The target is a bacterial MIP18 family-like domain-containing protein.

Target sequence: MASGTDTPNSAWREAVVSALLDSPDIVQVLRLTIVEDSDSKTLVVAASVACVDTLPTHVLAGALRDAKRRVEEVVGQSTVYLEPDLVRDPDRDEPATDVIVIKASD

Starting binder sequence: NDNEPHPFTEKQFQRVRKILRKIFKKEIAKYPGFSKREKRRIFEIKMPKARQLMEMGMSPRKVIRISKGRIKRNIPKYWKRKNQ

The predicted pose of the binder on its target:
Amino acid sequence: MASGTDTPNSAWREAVVSALLDSPDIVQVLRLTIVEDSDSKTLVVAASVACVDTLPTHVLAGALRDAKRRVEEVVGQSTVYLEPDLVRDPDRDEPATDVIVIKASD
Amino acid sequence: NDNEPHPFTEKQFQRVRKILRKIFKKEIAKYPGFSKREKRRIFEIKMPKARQLMEMGMSPRKVIRISKGRIKRNIPKYWKRKNQ
């Protein structure tokens, strides 16, 4: 509890979201989970992103690959999972974007 | 204050949006062949990104700087795809 949730974790969130949004084809980050393995110093980054809805499949695949590489360049040693998804239903549901950073340590 | 989270307001976002629209119009004019509908759609892709950054607490100045760079880098990519 002590200091694992301060500004450095917020900086990872900001850096990862910004790296994802650098893509010409990603419109929004819908969910983001960042887990840090304190032993290996490796990050697991899992994100759902909304993409431009008229992309051919091969453009989408390239966009996700490029976005994964951008995240890896920003955060260093990491495992990055990206999935495309539709823009969240605008009804009265939860906020469109959740960014959660959790330190995985005792 | 620049390193502190900035509270989001709709008014500040609309100000940022106006600035980015001017930047976008200037940049996309360099590339012939975009229809009015295409220009509107490309701009619409950029504004949710800027909004999301502001909602996360990023300052308007930083959002404008980042978004300007994205506009400059991404319009040529859209143009190339269109003209393949």
């Amino acid at each position: 509890m002590a200091s694992g949730t301060d500004t450095p974790n917020s900086a990872w969130r900001e850096a990862v979201v910004s790296a994802l949004l650098d893509s010409p084809d990603i419109v929004q980050v819908l969910r983001l989970t960042i887990v840090e393995d304190s032993d290996s110093k490796t990050l697991v980054v899992a994100a759902s992103v909304a993409c431009v809805d008229t992309l051919p499949t091969h453009v989408l695949a390239g966009a996700l690959r490029d976005a994964k590489r951008r995240v890896e360049e920003v955060v260093g040693q990491s495992t990055v999972y990206l999935e495309p998804d539709l823009v969240r239903d605008p009804d009265r549901d939860e906020p469109a974007t959740d960014v959660i950073v959790i330190k995985a340590s005792d | 204050n620049d390193n502190e989270p900035h509270p989001f307001t709709e008014k500040q976002f609309q100000r940022v949006r106006k600035i980015l629209r001017k930047i976008f119009k200037k940049e996309i004019a360099k590339y012939p062949g975009f229809s009015k509908r295409e220009k509107r759609r490309i701009f619409e892709i950029k504004m949710p990104k800027a909004r999301q950054l502001m909602e996360m607490g990023m300052s308007p100045r930083k959002v404008i700087r980042i978004s300007k760079g994205r506009i400059k880098r991404n319009i040529p990519k859209y143009w190339k795809r269109k003209n393949q």

Every structure and every effect on binding described here is a computed prediction, not a measurement.

## Design 1

Q: Would the T9N+R70W variant be preferred over the starting binder for engaging the target?

A: No, the starting binder is predicted to bind far better and remains the current lead. Its Arg70, in helix 3, hydrogen-bonds to target Ser18, lies against Leu21 and forms a salt bridge with Asp22. Tryptophan cannot keep that charge pair. Binder Thr9, in a loop, makes no lasting target contact. The variant cannot be placed reliably, so its own contacts are unknown.

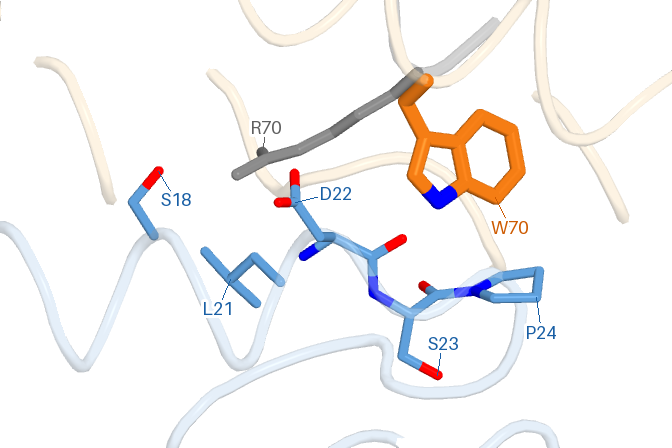
R70W overlaid on the lead's pose, with the old side chain gray, the new one orange and target residues, including Ser18, Leu21 and Asp22, blue. The close-ups each come from a single predicted structure, whose polar contacts are dashed; a bond that most other predictions lack is treated as absent in the text.

## Design 2

Q: After K11A+P48R, does binding to the target go down?

A: Yes, predicted binding falls sharply. Binder Pro48, in helix 2, rests against target Val27, while binder Lys11, in helix 1, has no stable partner on the target. Arginine puts a long, charged side chain at a small nonpolar contact, but without a dependable pose neither substitution can be singled out.

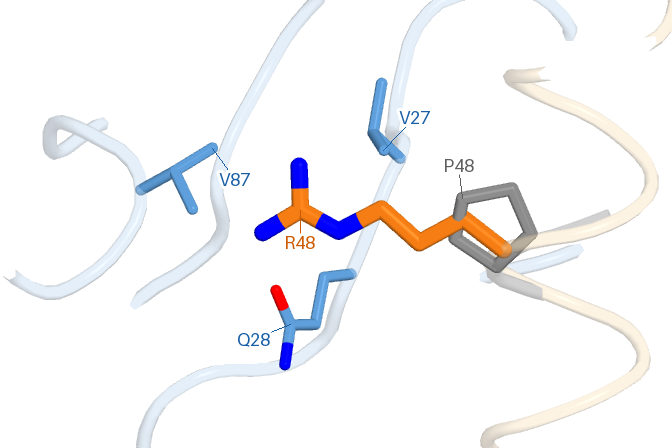
P48R overlaid on the lead's pose, with target Val27, Gln28 and Val87.

## Design 3

Q: Is P48R+K68E a favourable change for binding the target?

A: No, it is predicted to be unfavourable. Binder Arg48 trades proline's contact with target Val27 for a hydrogen bond to the Pro24 backbone and a salt bridge with Asp25. The binder shifts, and its Ile45, Gln52 and Leu53 lose their packing against target Val52, Val29 and Leu21, respectively. Those losses may outweigh the polar gains. Binder position 68, in helix 3, makes no lasting contact before or after.

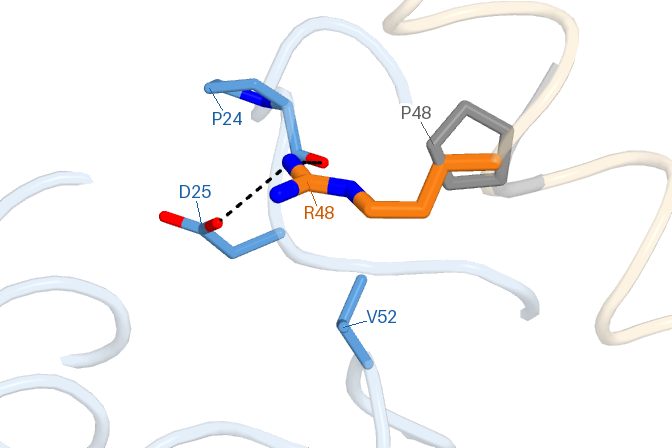
P48R with target Pro24, Asp25 and Val52, the lead overlaid on the variant's pose.

## Design 4

Q: Does K49M+Q52H favour binding or disfavour it?

A: It strongly disfavours predicted binding, and no trustworthy pose emerges. In helix 2, binder Lys49 hydrogen-bonds to the backbone of target Leu21, Ser23 and Ile26 while lying against Leu21 and Val27. Binder Gln52 touches target Val29 and bonds to its backbone. Methionine cannot donate lysine's hydrogen bonds, and histidine has a different shape from glutamine, so either could disturb these backbone contacts.

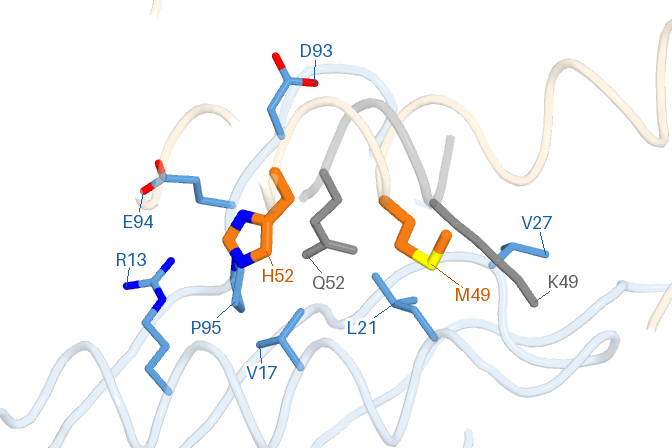
K49M+Q52H with target residues including Val17, Leu21 and Val27.

## Design 5

Q: Would R41L+I45F be preferred over the current lead for engaging the target?

A: No, the lead is expected to bind much better. In its helix 2, Arg41 forms a salt bridge with target Asp53, and Ile45 touches target Val52. Leucine removes the charge and phenylalanine adds bulk. The variant's placement is too uncertain to show which matters.

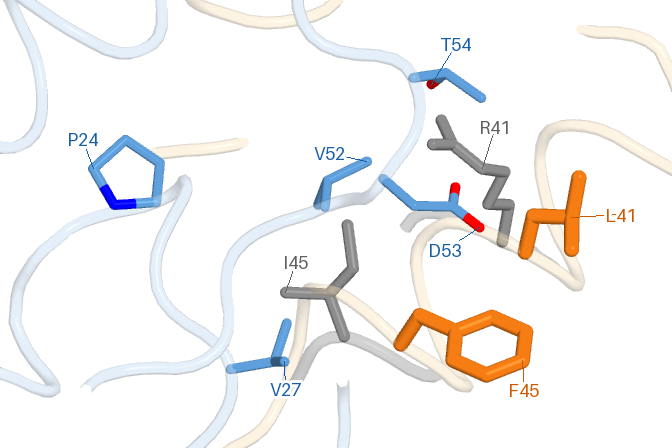
R41L+I45F with target residues including Val27, Val52 and Asp53.

## Design 6

Q: Does binding go down after Q52N+K62Y?

A: Yes, modelled binding drops steeply, with no reliable pose. Asparagine is one carbon shorter than binder Gln52 and may not reach the backbone of target Val29. Tyrosine cannot keep the salt bridge between binder Lys62, in helix 3, and target Glu14. Either loss could contribute.

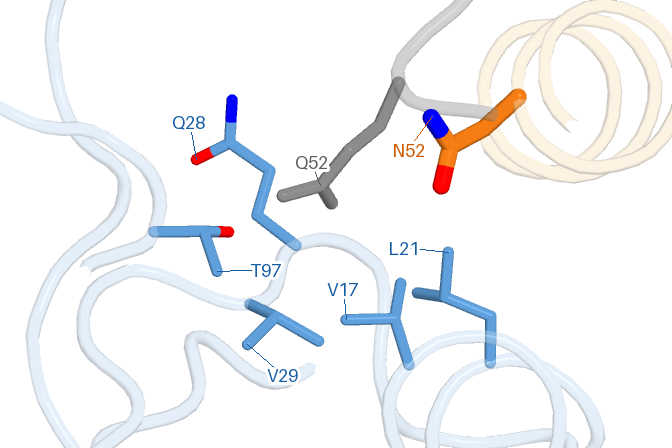
Q52N with target residues including Gln28 and Val29.

## Design 7

Q: Could you say whether I45E+K62R is a favourable change for binding?

A: It is predicted to be highly unfavourable. Glutamate puts a charge where binder Ile45 meets nonpolar target Val52, next to acidic Asp53. Arginine could in principle preserve binder Lys62's salt bridge with target Glu14. That makes I45E the likelier cause, although it is not tested alone and the variant's contacts are unresolved.

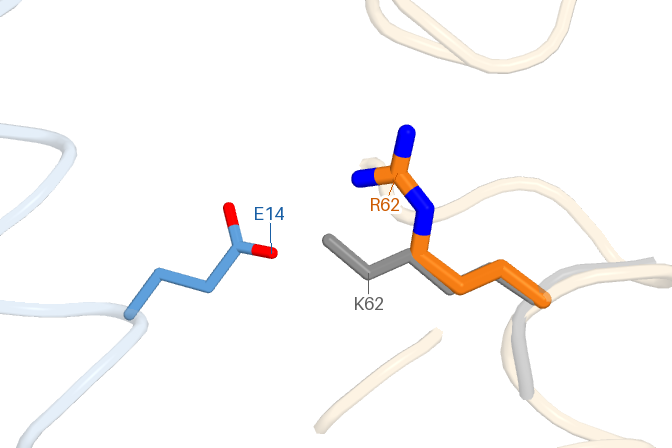
K62R overlaid on the lead's pose, with target Glu14.

## Design 8

Q: Does K49R+R81L favour or disfavour binding?

A: It disfavours computed binding by a wide margin, leaving the pose uncertain. Arginine keeps binder Lys49's charge, but its broad, flat tip may not fit where lysine's compact amine meets the target backbone. Leucine also removes the salt bridge from binder Arg81, in helix 3, to target Asp25.

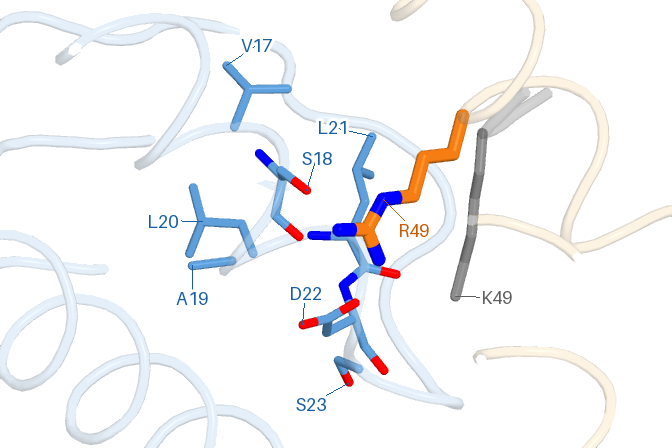
K49R overlaid on the lead's pose, with target Val17 through Ser23.

## Design 9

Q: Would the L53F+N74M variant engage the target better than the current lead?

A: No, the lead is predicted to bind far better. Binder Leu53, in helix 2, touches target Leu21, and binder Asn74, in helix 3, touches target Pro24. Both replacements are larger and might crowd these contacts, but there is no credible pose against which to check that idea.

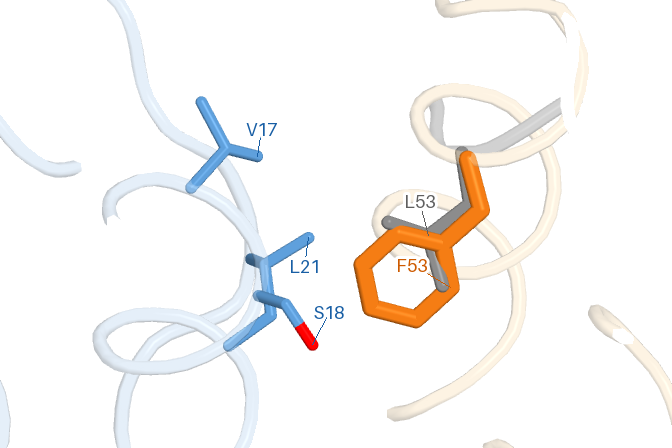
L53F overlaid on the lead's pose, with target Val17, Ser18 and Leu21.

## Design 10

Q: After K49W+R70Y, is binding to the target reduced?

A: Yes, predicted binding is greatly reduced, and the binder finds no convincing placement. Tryptophan is unlikely to reproduce binder Lys49's hydrogen bonds to the target backbone, and tyrosine lacks the charge that pairs binder Arg70 with target Asp22. Both sites change together, so their effects cannot be separated.

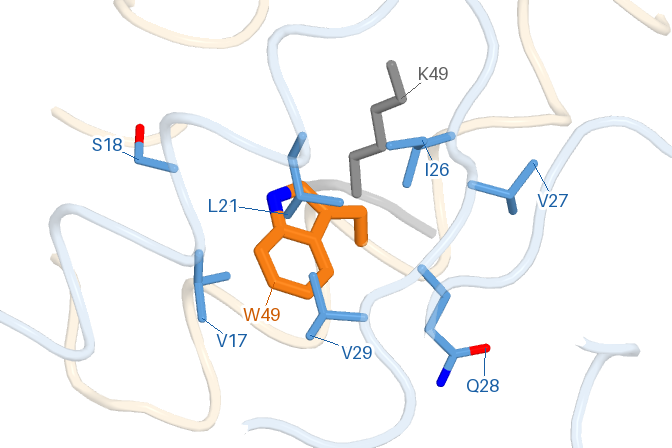
K49W overlaid on the lead's pose, with target residues including Leu21, Ile26 and Val27.

## Design 11

Q: Is R41L+P48Q a favourable change for binding?

A: No, it is modelled as very unfavourable. Leucine removes the charge that pairs binder Arg41 with target Asp53, while a flexible, polar glutamine replaces binder Pro48 beside target Val27. Both designs containing R41L lack a reliable pose, but each also carries another interface substitution.

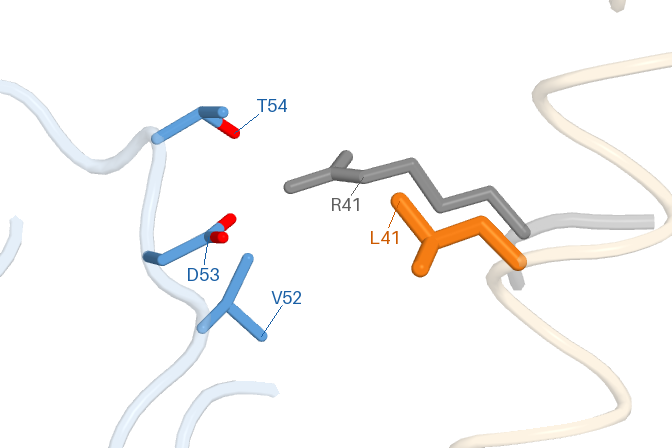
R41L overlaid on the lead's pose, with target Val52, Asp53 and Thr54.

## Design 12

Q: Does P48R+R70W favour binding or disfavour it?

A: It strongly favours predicted binding, and this design becomes the current lead, carrying both substitutions forward. Binder Trp70 gives up the salt bridge with target Asp22 but keeps the hydrogen bond to the Ser18 backbone, and lies against Ser18, Leu21 and Asp22. Its ring plausibly suits this patch by offering both a broad surface and a hydrogen-bond donor. Binder Arg48 only grazes target Val27 and Val87.

Elsewhere, binder Ile66 now meets target Ser18, and binder Asn74 bonds to target Asp22 and touches Ser23. Binder Ile45 and Leu53 lose their contacts with target Val52 and Leu21. Each substitution fares poorly with other partners in designs 1 to 3, so the two may depend on each other, though the contacts do not show how.

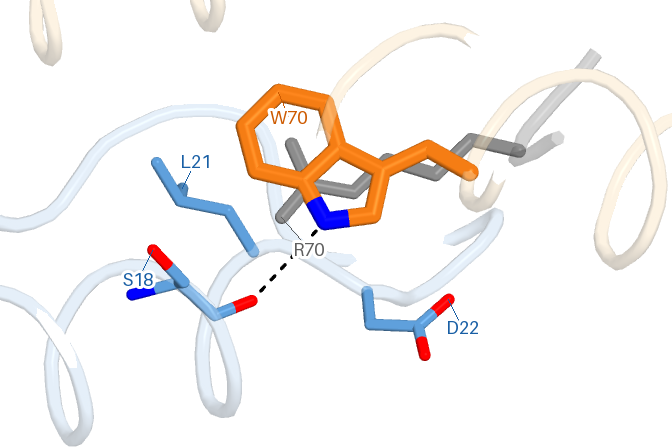
R70W with target Ser18, Leu21 and Asp22.

## Design 13

Q: Would K77Y+Y78R be preferred over the current lead for engaging the target?

A: No, the lead is expected to bind better. Its Lys77 and Tyr78, in helix 3, both rest against target Pro24, and Tyr78 bonds to that residue's backbone. The variant sits differently, with its Tyr77 against target Ser18, Ala19 and Asp22, and its Arg78 in a salt bridge with Asp22. The new arrangement apparently does not make up for leaving target Pro24.

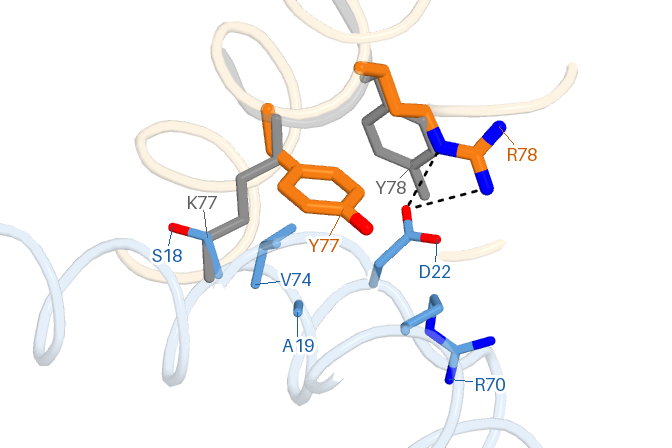
K77Y+Y78R with target residues including Ser18, Ala19 and Asp22, the lead overlaid on the variant's pose.

## Design 14

Q: After M58V+R81K, does binding go down?

A: Yes, computed binding falls a long way. Binder Met58, in a loop, lies against target Glu14, and binder Arg81 pairs with target Asp25. Valine stays nonpolar and lysine stays positive, but both are shorter than the residues they replace. Reach may therefore matter, although no dependable pose confirms it.

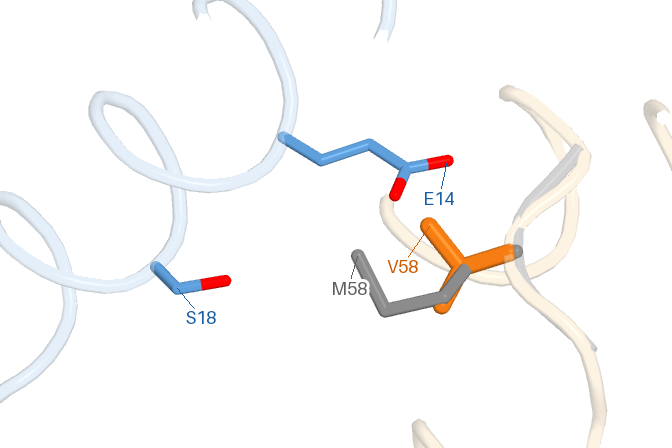
M58V overlaid on the lead's pose, with target Glu14 and Ser18.

## Design 15

Q: Could you say whether R48A+W70R is favourable for binding the target?

A: It is predicted to be strongly unfavourable. Binder Ala48 only brushes target Val27, while binder Arg70 recovers its salt bridge with target Asp22. Binder Arg41 pairs with target Asp53, and binder Leu53 touches target Leu21 again. However, the contacts that binder Ile66 and Asn74 gain in design 12 disappear. This suggests that the fit of the Arg48 and Trp70 combination is worth more than those salt bridges.

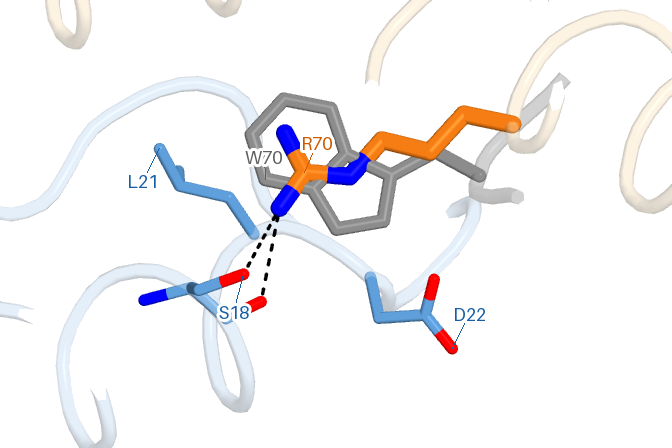
W70R with target Ser18, Leu21 and Asp22.

## Design 16

Q: Does Q52F+W70P favour or disfavour binding?

A: It heavily disfavours modelled binding, and the binder cannot be placed with confidence. Phenylalanine cannot make the hydrogen bonds that the lead's Gln52 forms with the target's Val29 backbone and Thr97. Proline removes binder Trp70's large ring and its bond to target Ser18, and may also bend helix 3.

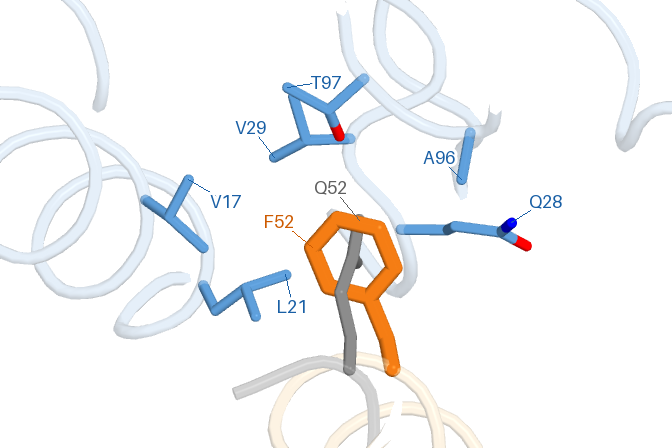
Q52F with target residues including Gln28, Val29 and Thr97.

## Design 17

Q: Would the T9N+K46Q variant be preferred over the current lead for engaging the target?

A: Yes, it is predicted to bind better, and both substitutions are kept. Binder Lys46, in helix 2, only grazes target Ser23, and Gln46 makes no lasting contact. Binder position 9 has none before or after. The gain appears nearby, where binder Arg48 now hydrogen-bonds to target Gln28. The benefit may thus be indirect, and it cannot be assigned to either substitution alone.

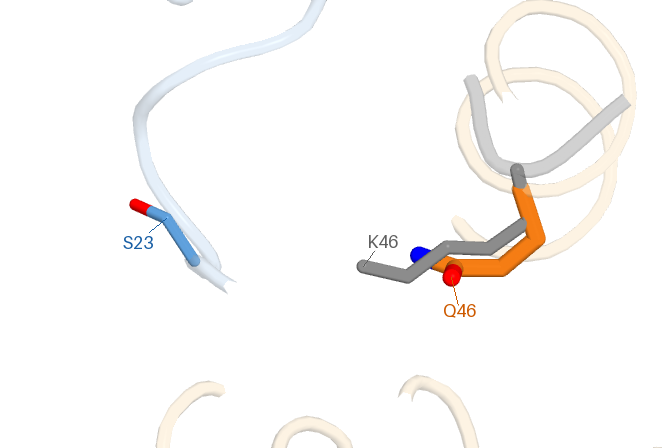
K46Q with target Ser23.

## What this target wants from a binder

Design 17 is the best overall. It carries T9N+K46Q+P48R+R70W, has a confidently modelled interface and is predicted to bind far better than the starting binder.

Final binder sequence: NDNEPHPFNEKQFQRVRKILRKIFKKEIAKYPGFSKREKRRIFEIQMRKARQLMEMGMSPRKVIRISKGWIKRNIPKYWKRKNQ

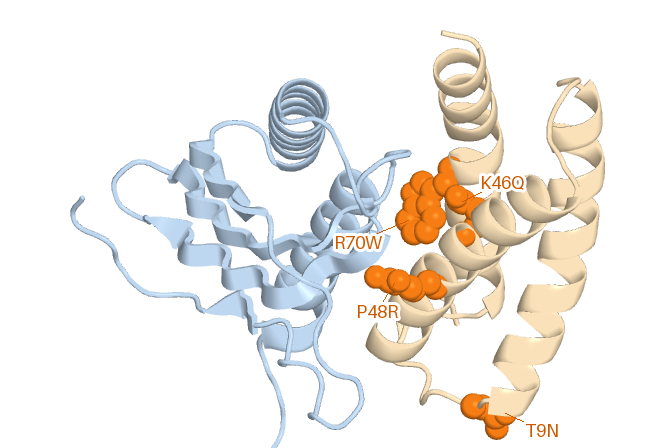
The whole final complex, with the target pale blue, the binder pale orange and the side chains that differ from the start as orange spheres.

The predictions favour an interface carried by binder helices 2 and 3. In helix 2, they favour Lys49, whose amine bonds to the backbone of target Leu21, Ser23 and Ile26, and Gln52, whose amide reaches the backbone of target Val29. Nonpolar side chains surround these: binder Ile45 meets target Val27, binder Met56 covers target Arg13, Glu14 and Val17, and Met58 in the adjoining binder loop meets target Glu14.

The largest predicted gain comes from pairing binder Arg48, beside target Val27, Gln28 and Val87, with binder Trp70, against target Ser18, Leu21 and Asp22. Along helix 3, the favoured design answers target Glu14, Asp22 and Asp25 with positive Lys62, Arg73 and Arg81. Its Ile66 touches target Ser18, its polar Asn74 bonds to target Asp22, and its Lys77 and Tyr78 rest against target Pro24.

The predictions argue against replacing binder Lys49 or Gln52, shortening Met58 or Arg81, or disturbing the contacts with target Pro24. Designs with leucine at binder position 41, glutamate or phenylalanine at 45, or larger residues at 53 and 74 also fare poorly. Because every substitution is tested in a pair, these cautions apply most firmly to the combinations tried.